The starting design is a 73-residue minibinder that sits against a strand of its target, a thioesterase from Chloroflexota. The structures are computed, and every effect on binding comes from calculation rather than experiment.

Target: MASAIPTGLTHEMMATVTEDMSPPHLKGAAVLSTPAMISLMEQCALQAMLPYLDPGETTVGTEVCVTHDAALRVGQQVTIRARFQGVEGRRYVWEVEALGPDGRRIGGGTHKRAVVSLARLGGQGG

Starting design: DDEDEEDFFNYRWFVFRIFDEKTGEWETVMFRVAKSEVPTEEEAEKARKDIRELLESGKREEAKKKYDLYFKF

Here is the predicted structure of the unmutated complex.
Amino acid sequence: MASAIPTGLTHEMMATVTEDMSPPHLKGAAVLSTPAMISLMEQCALQAMLPYLDPGETTVGTEVCVTHDAALRVGQQVTIRARFQGVEGRRYVWEVEALGPDGRRIGGGTHKRAVVSLARLGGQGG
Amino acid sequence: DDEDEEDFFNYRWFVFRIFDEKTGEWETVMFRVAKSEVPTEEEAEKARKDIRELLESGKREEAKKKYDLYFKF
Repeated sequence: MASAIPTGLTHEMMATVTEDMSPPHLKGAAVLSTPAMISLMEQCALQAMLPYLDPGETTVGTEVCVTHDAALRVGQQVTIRARFQGVEGRRYVWEVEALGPDGRRIGGGTHKRAVVSLARLGGQGG
Repeated sequence: DDEDEEDFFNYRWFVFRIFDEKTGEWETVMFRVAKSEVPTEEEAEKARKDIRELLESGKREEAKKKYDLYFKF
């Protein structure tokens, strides 16, 4: 890590829900899937961490613990928010949230990431 | 038909990423636990720890028997 991440640091990412983000078996009511929501949350936390990494570092998501609270349809915008809560051992702990276009909570919970060297590809906390 | 396909809202979702040093590949394992089984944050945290410990000790089949593995990842 090049510098410490300030506790409470918040990063937001916006996306439009696409058909490839929905379960292929939900015909006619294509909605953001739980795995796709989680993927967006991981992307948001990674983006938040990038400015604080040393050259040659990245992060790996080691855990997600979330609920999926509401449907969001293909074509609707989702806002992903990640807020830094602190460090647990080698894990950087983020509160993550998905919000609909009206600010309604789509899902959320906690997400943990470990800093790894690109040369090693295998370092992880916990 | 579409109202019963995922039933997302009745579960707490746990995702773990495990690096297999023998293959050099990451494996993503996703579990879902009924909210009725883990109604509080404390019980959810106990489940999370139990799943992680089982996975880290190589007891993936035991974890799959105890918790609901979701493999559409």

The binder's first strand extends the target's sheet, with W13, V15 and R17 forming backbone hydrogen bonds to target V66, V64 and T62. R17 also makes a salt bridge with target E42. Binder F9 rests on the target's H68–A71 stretch, while R48 and R52 reach from a binder helix to target E63. Each mutant is compared with the working design, the best one so far.

## Mutant 1: D2N and E56K

Neither D2, in the binder's N-terminal loop, nor E56, in its first helix, touches the target steadily. With D2N and E56K, predicted binding drops. The new residues make no steady contact either, yet the binder adopts a different pose. The added net positive charge may be responsible, but no direct contact explains the loss.

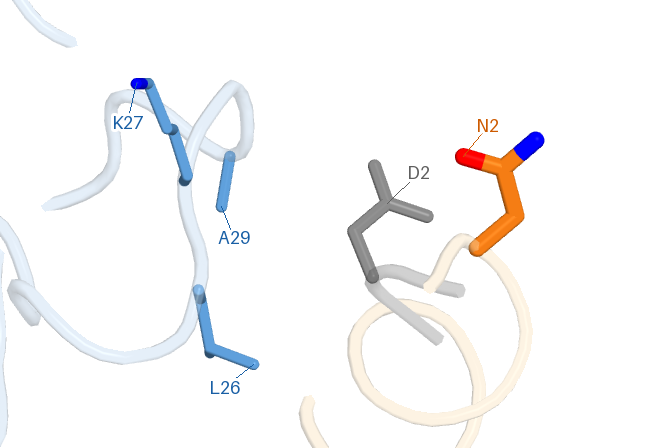
D2N near target L26, K27 and A29, with the old side chain gray, the new one orange and target residues blue. In every panel, a dashed line is a polar contact in that particular model; a bond that most other predictions lack is treated as absent in the text.

## Mutant 2: E5P and Y11L

Binder E5 lies against target L26, and Y11, in the first strand, grazes target T67. The E5P/Y11L mutant is predicted to bind far less avidly than the working design. It yields no reliable pose, so there are no new contacts to interpret, and neither mutation can be singled out.

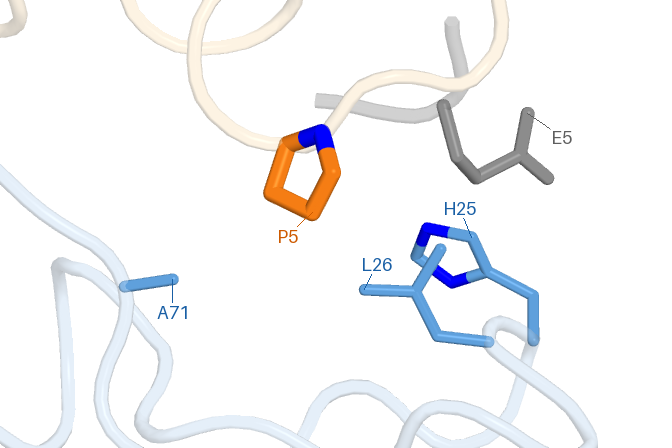
E5P laid onto the earlier pose, with target H25, L26 and A71.

## Mutant 3: E5F and R48F

These mutations replace binder E5, beside target L26, and R48, which forms a salt bridge with target E63 close to the like charge of target K112. Their computed effect on binding is about neutral. F5 packs against target V31, H68 and A71, and F48 against target E63 and C65, while binder F16 loses E63. New aromatic packing may offset the lost salt bridge. The starting design is retained.

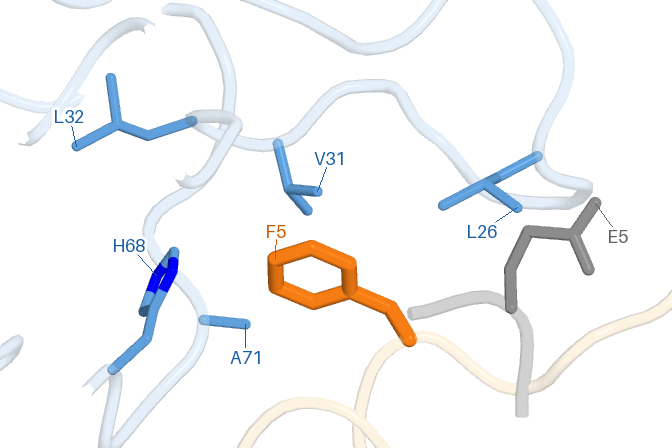
E5F with target L26, V31, L32, H68 and A71, the old binder laid onto the new pose.

## Mutant 4: R12V

R12, in the binder's first strand, only brushes target V66 and T67. Swapped into the working design, R12V impairs predicted binding. Valine lightly touches the same residues and target C65, and binder E5 loses its packing on target L26. Valine generally suits a strand, so the cost may lie in the lost loop contact.

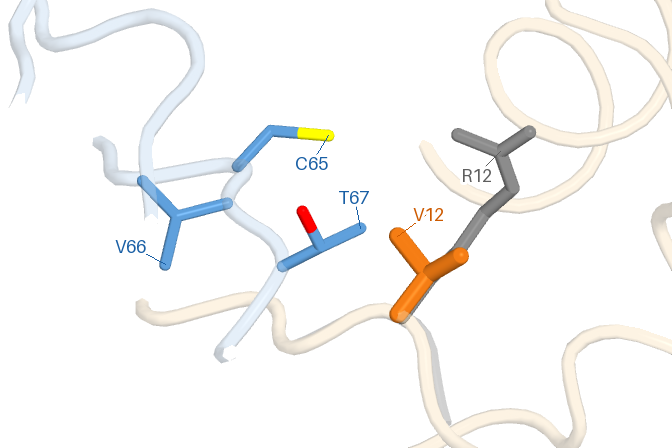
R12V beside target C65, V66 and T67.

## Mutant 5: E5P and R12V

Here binder E5, against target L26, becomes proline, and R12, at the edge of target V66 and T67, becomes valine. The pair raises predicted affinity and is carried forward. P5 grazes target L26 and V31, V12 grazes target C65–T67, and binder F8 leaves target H68. Since R12V alone is unfavorable, E5P accounts for the gain in this background, perhaps by stiffening the loop or removing a charge beside nonpolar residues. This casts suspicion on Y11L in mutant 2, without isolating it.

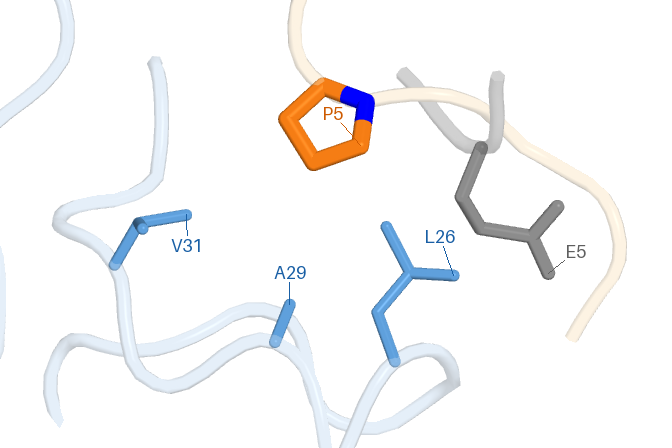
E5P near target L26, A29 and V31, the old binder laid onto the new pose.

## Mutant 6: E3D

In the working design, loop residue E3 packs against target L26. Within the binder, E3D decreases the modelled affinity. D3 hardly reaches L26, although binder E56 gains a salt bridge with target R91. The charge is unchanged, so the likely cost is the missing methylene group, which helps glutamate reach the leucine.

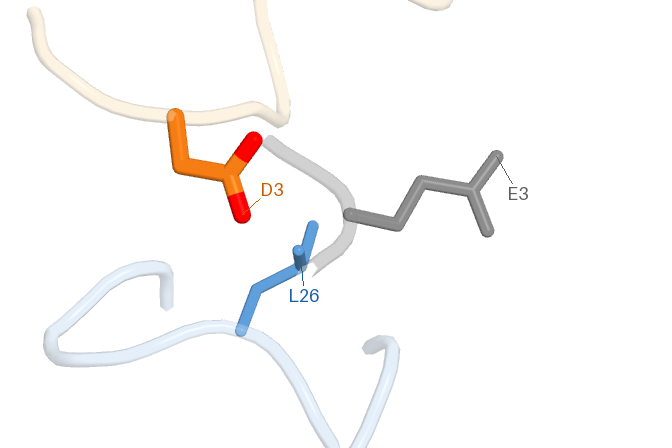
E3D beside target L26, the old binder laid onto the new pose.

## Mutant 7: V12E and Y70F

Binder V12 lightly touches target C65–T67, and Y70, in the third strand, brushes target H25. With V12E and Y70F, predicted binding drops sharply. E12 packs on target C65, and F70 has no steady contact. Binder M30 gains target T34, while R52 stops packing on target E63. Glutamate's weaker preference for strands or the loss of the tyrosine hydroxyl could contribute, but these small contact changes do not explain so large a loss.

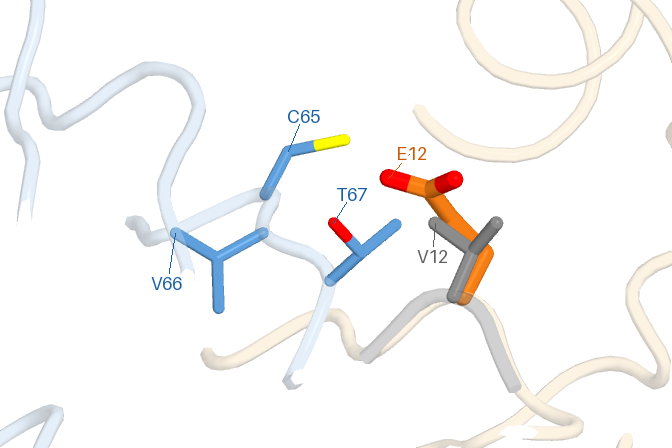
V12E beside target C65, V66 and T67.

## Mutant 8: K35R

K35, in a binder loop, packs on target T67 and forms a salt bridge with target D69. The K35R mutant is predicted to bind more avidly and becomes the working design. Arginine keeps both interactions, though binder R52 loses its packing on target E63. The guanidinium group offers more hydrogen-bond donors than lysine's amine and probably engages the aspartate better.

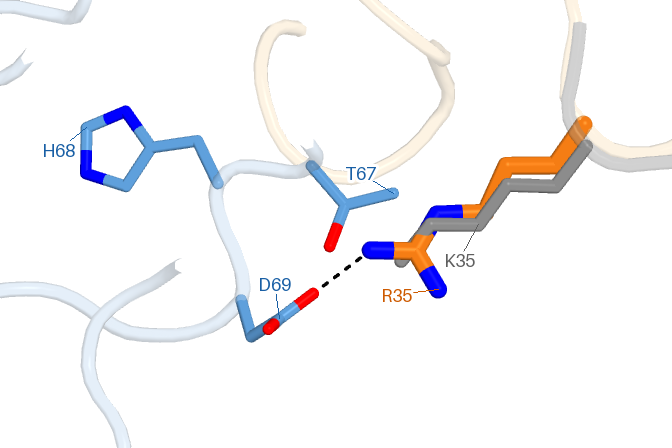
K35R with target T67, H68 and D69.

## Mutant 9: D2Y, R17K and R35Q

Binder D2 grazes target H25. R17 bonds to target E42 and the backbones of G61 and T62, and R35 engages target T67 and D69. The computed effect of D2Y, R17K and R35Q together is strongly detrimental. K17 keeps the backbone bond to T62 and packs against it, but loses E42 and G61. Q35 only skims T67, and Y2 skims target A29. Binder W13 gains packing on target V66, while F8 loses target L26. The broken salt bridges at both ends of the paired strand are the likeliest cause, though their shares are unknown.

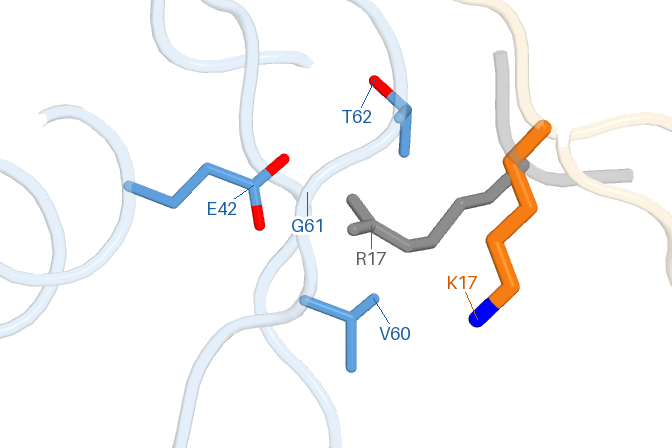
R17K with target E42, V60, G61 and T62.

## Mutant 10: F8P

F8, in the binder's N-terminal loop, now rests on target L26. Introduced into the working design, F8P impairs predicted binding. P8 packs on target H68 instead, and binder P5 loses the contact it has with target V31 at this stage. Proline offers less nonpolar surface and restricts the backbone, which may spoil the loop's fit.

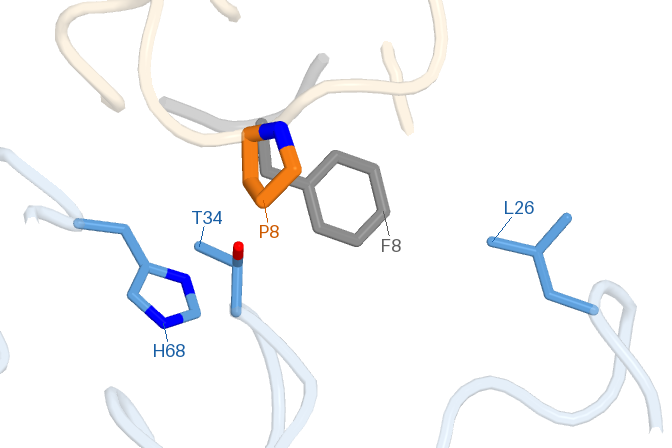
F8P with target L26, T34 and H68.

## Mutant 11: D1N, V29F and A34P

D1 is the binder's first residue, V29 and A34 lie in its second strand, and none contacts the target steadily. Together, D1N, V29F and A34P raise predicted affinity, and all three are carried forward. The new residues also lack steady contacts, but binder E6 now packs on target P23 and L26 and hydrogen-bonds to H25. Binder P5, F8 and F73 give up target V31, L26 and P35, respectively. The benefit appears indirect, perhaps through a reseated loop, and cannot be assigned to one mutation.

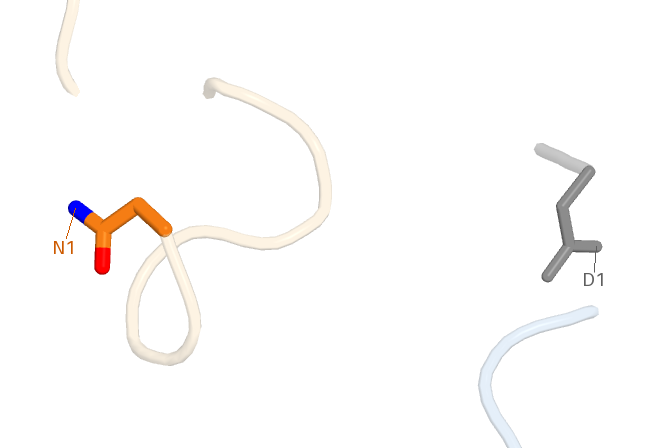
D1N, the old binder laid onto the new pose, with no target residue close enough to be drawn.

## Mutant 12: R48E and R52E

Binder R48 and R52 both form salt bridges with target E63, though both lie near the positive target R91, and R48 also near K112. Reversing their charges with R48E and R52E decreases the modelled affinity. E48 pairs with R91 but sits close to the like-charged E63, and E52 has no steady contact. Binder F8 also loses its current packing on target P23, S33 and T34. Pairing with R91 apparently does not make up for opposing E63.

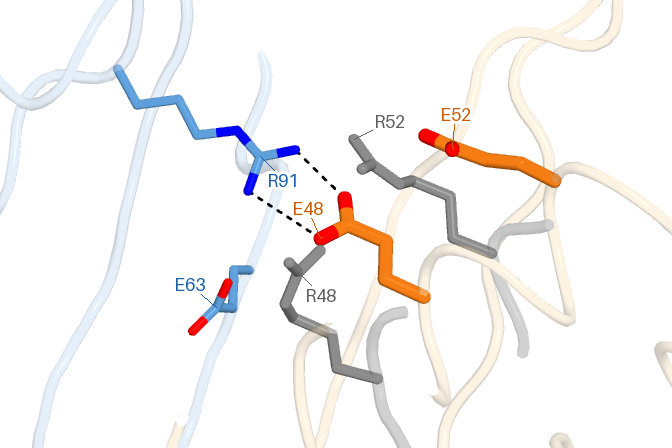
R48E and R52E with target E63 and R91, the old binder laid onto the new pose.

## Mutant 13: F14V and F16Y

On the binder's paired strand, F14 covers target C65 and F16 lies against target E63. Given F14V and F16Y, predicted binding falls steeply. The pose changes, with V14 just touching target V66 and T67, and Y16 packing on E63 and C65. Valine may be too small to cover C65 as the ring does, but the added hydroxyl at position 16 could also contribute.

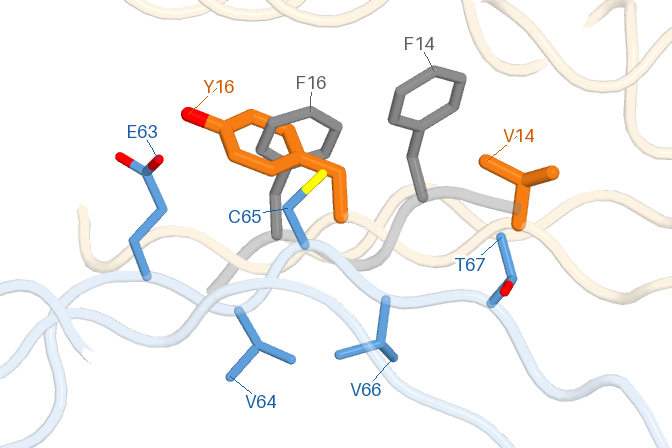
F14V and F16Y along target E63–T67, the old binder laid onto the new pose.

## Mutant 14: F9W, F14V and R52Q

Binder F9 rests on target H68–A71, F14 on target C65, and R52 pairs with target E63 while packing on R91. The F9W/F14V/R52Q mutant is predicted to bind much less avidly than the working design. W9 and V14 keep their predecessors' partners, but Q52 has no steady contact. Binder P5 loses target L26, and E6 loses target P23 and H25. Binder E21 gains a salt bridge with target R120, while binder E41 approaches the like-charged target E88. The lost E63 bridge and loosened loop may both matter. F14V appears in both this mutant and the previous one, which implicates it without proving it responsible.

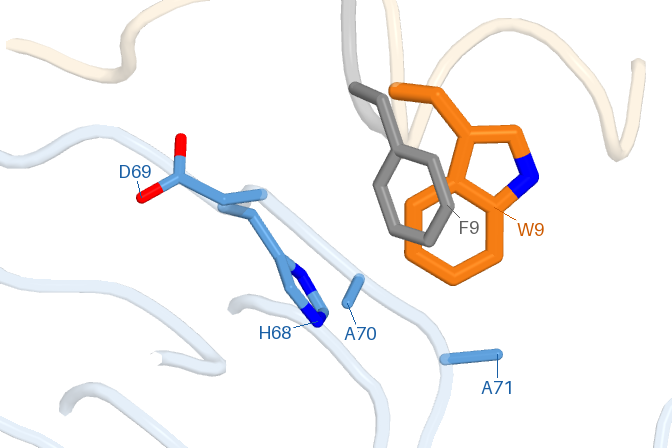
F9W against target H68, D69, A70 and A71.

## Mutant 15: E56R

In the working design, helix residue E56 forms a salt bridge with target R91. The computed effect of E56R is strongly detrimental. R56 lies near the positive target K112, and the pose shifts. Binder V12 and R48 gain packing on target T67 and C65, but E6 loses target P23, H25 and L26. Trading attraction for repulsion probably displaces the binder, consistent with the loss in mutant 1, which includes E56K.

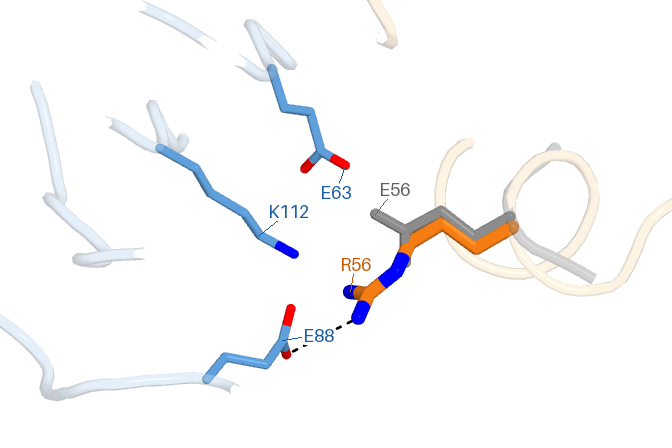
E56R near target E63, E88 and K112, the old binder laid onto the new pose.

## Mutant 16: V15W

Binder V15, central to the paired strand, packs on target I38 and V64 and hydrogen-bonds to the V64 backbone. Swapped into the working design, V15W severely impairs predicted binding. In a different pose, W15 lies against target T34, P35 and I38, and its backbone bonds to target V66 instead. The indole seems too large for the valine's site, pushing the strand out of register.

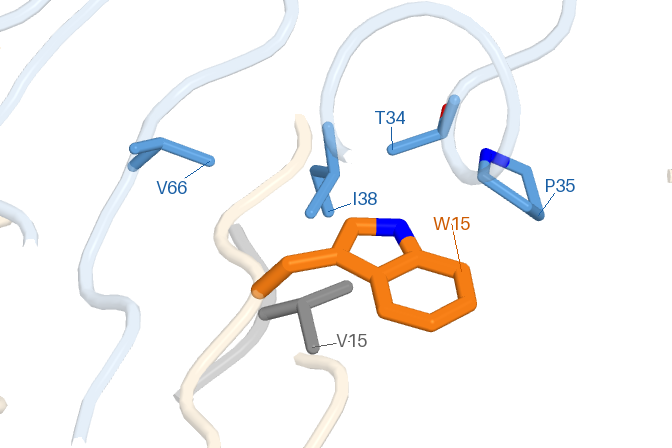
W15 replacing V15, with target T34, P35, I38 and V66, the old binder laid onto the new pose.

## What the predictions favor

The best design is mutant 11, which carries D1N, E5P, R12V, V29F, A34P and K35R. It is predicted to bind far better than the starting design, with a confidently modelled interface.

Final design: NDEDPEDFFNYVWFVFRIFDEKTGEWETFMFRVPRSEVPTEEEAEKARKDIRELLESGKREEAKKKYDLYFKF

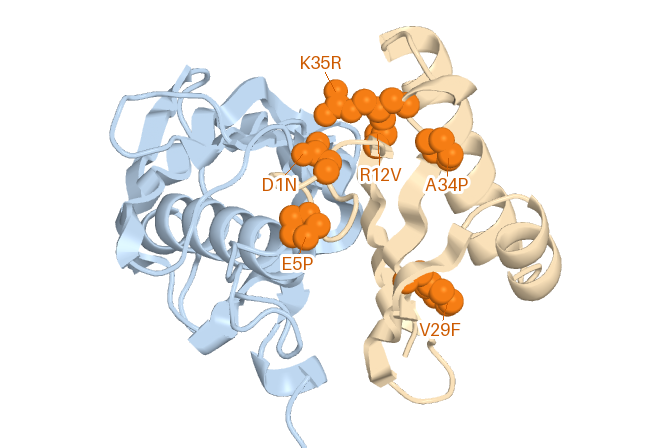
The final complex, with the target pale blue, the binder pale orange and side chains that differ from the start as orange spheres.

The predictions favor a binder strand paired with target T62, V64 and V66. Binder position 15 suits a compact hydrophobic side chain against target I38 and V64, flanked by aromatics: W13 on target T34, F14 on C65 and F16 on E63. Arginines are favored at both ends, with binder R17 meeting target E42 and R35 meeting target D69 and the H68 backbone.

The binder's helix should match the target's mixed charges, with R48 and R52 facing target E63 and an acidic residue at position 56 facing target R91. Phenylalanine at position 48 is tolerated, at least alongside E5F. In the N-terminal loop, the favored arrangement places P5 and E6 against target L26, F8 on target P23, S33, T34 and H68, and F9 on target H68–A71.

The predictions argue against bulk at binder position 15, positive charge at 56, proline at 8 and a shorter acid at 3. Less certainly, because these mutations come only in combinations, they also disfavor shrinking F14, replacing R17, removing the charge at 35, or making positions 48 and 52 acidic.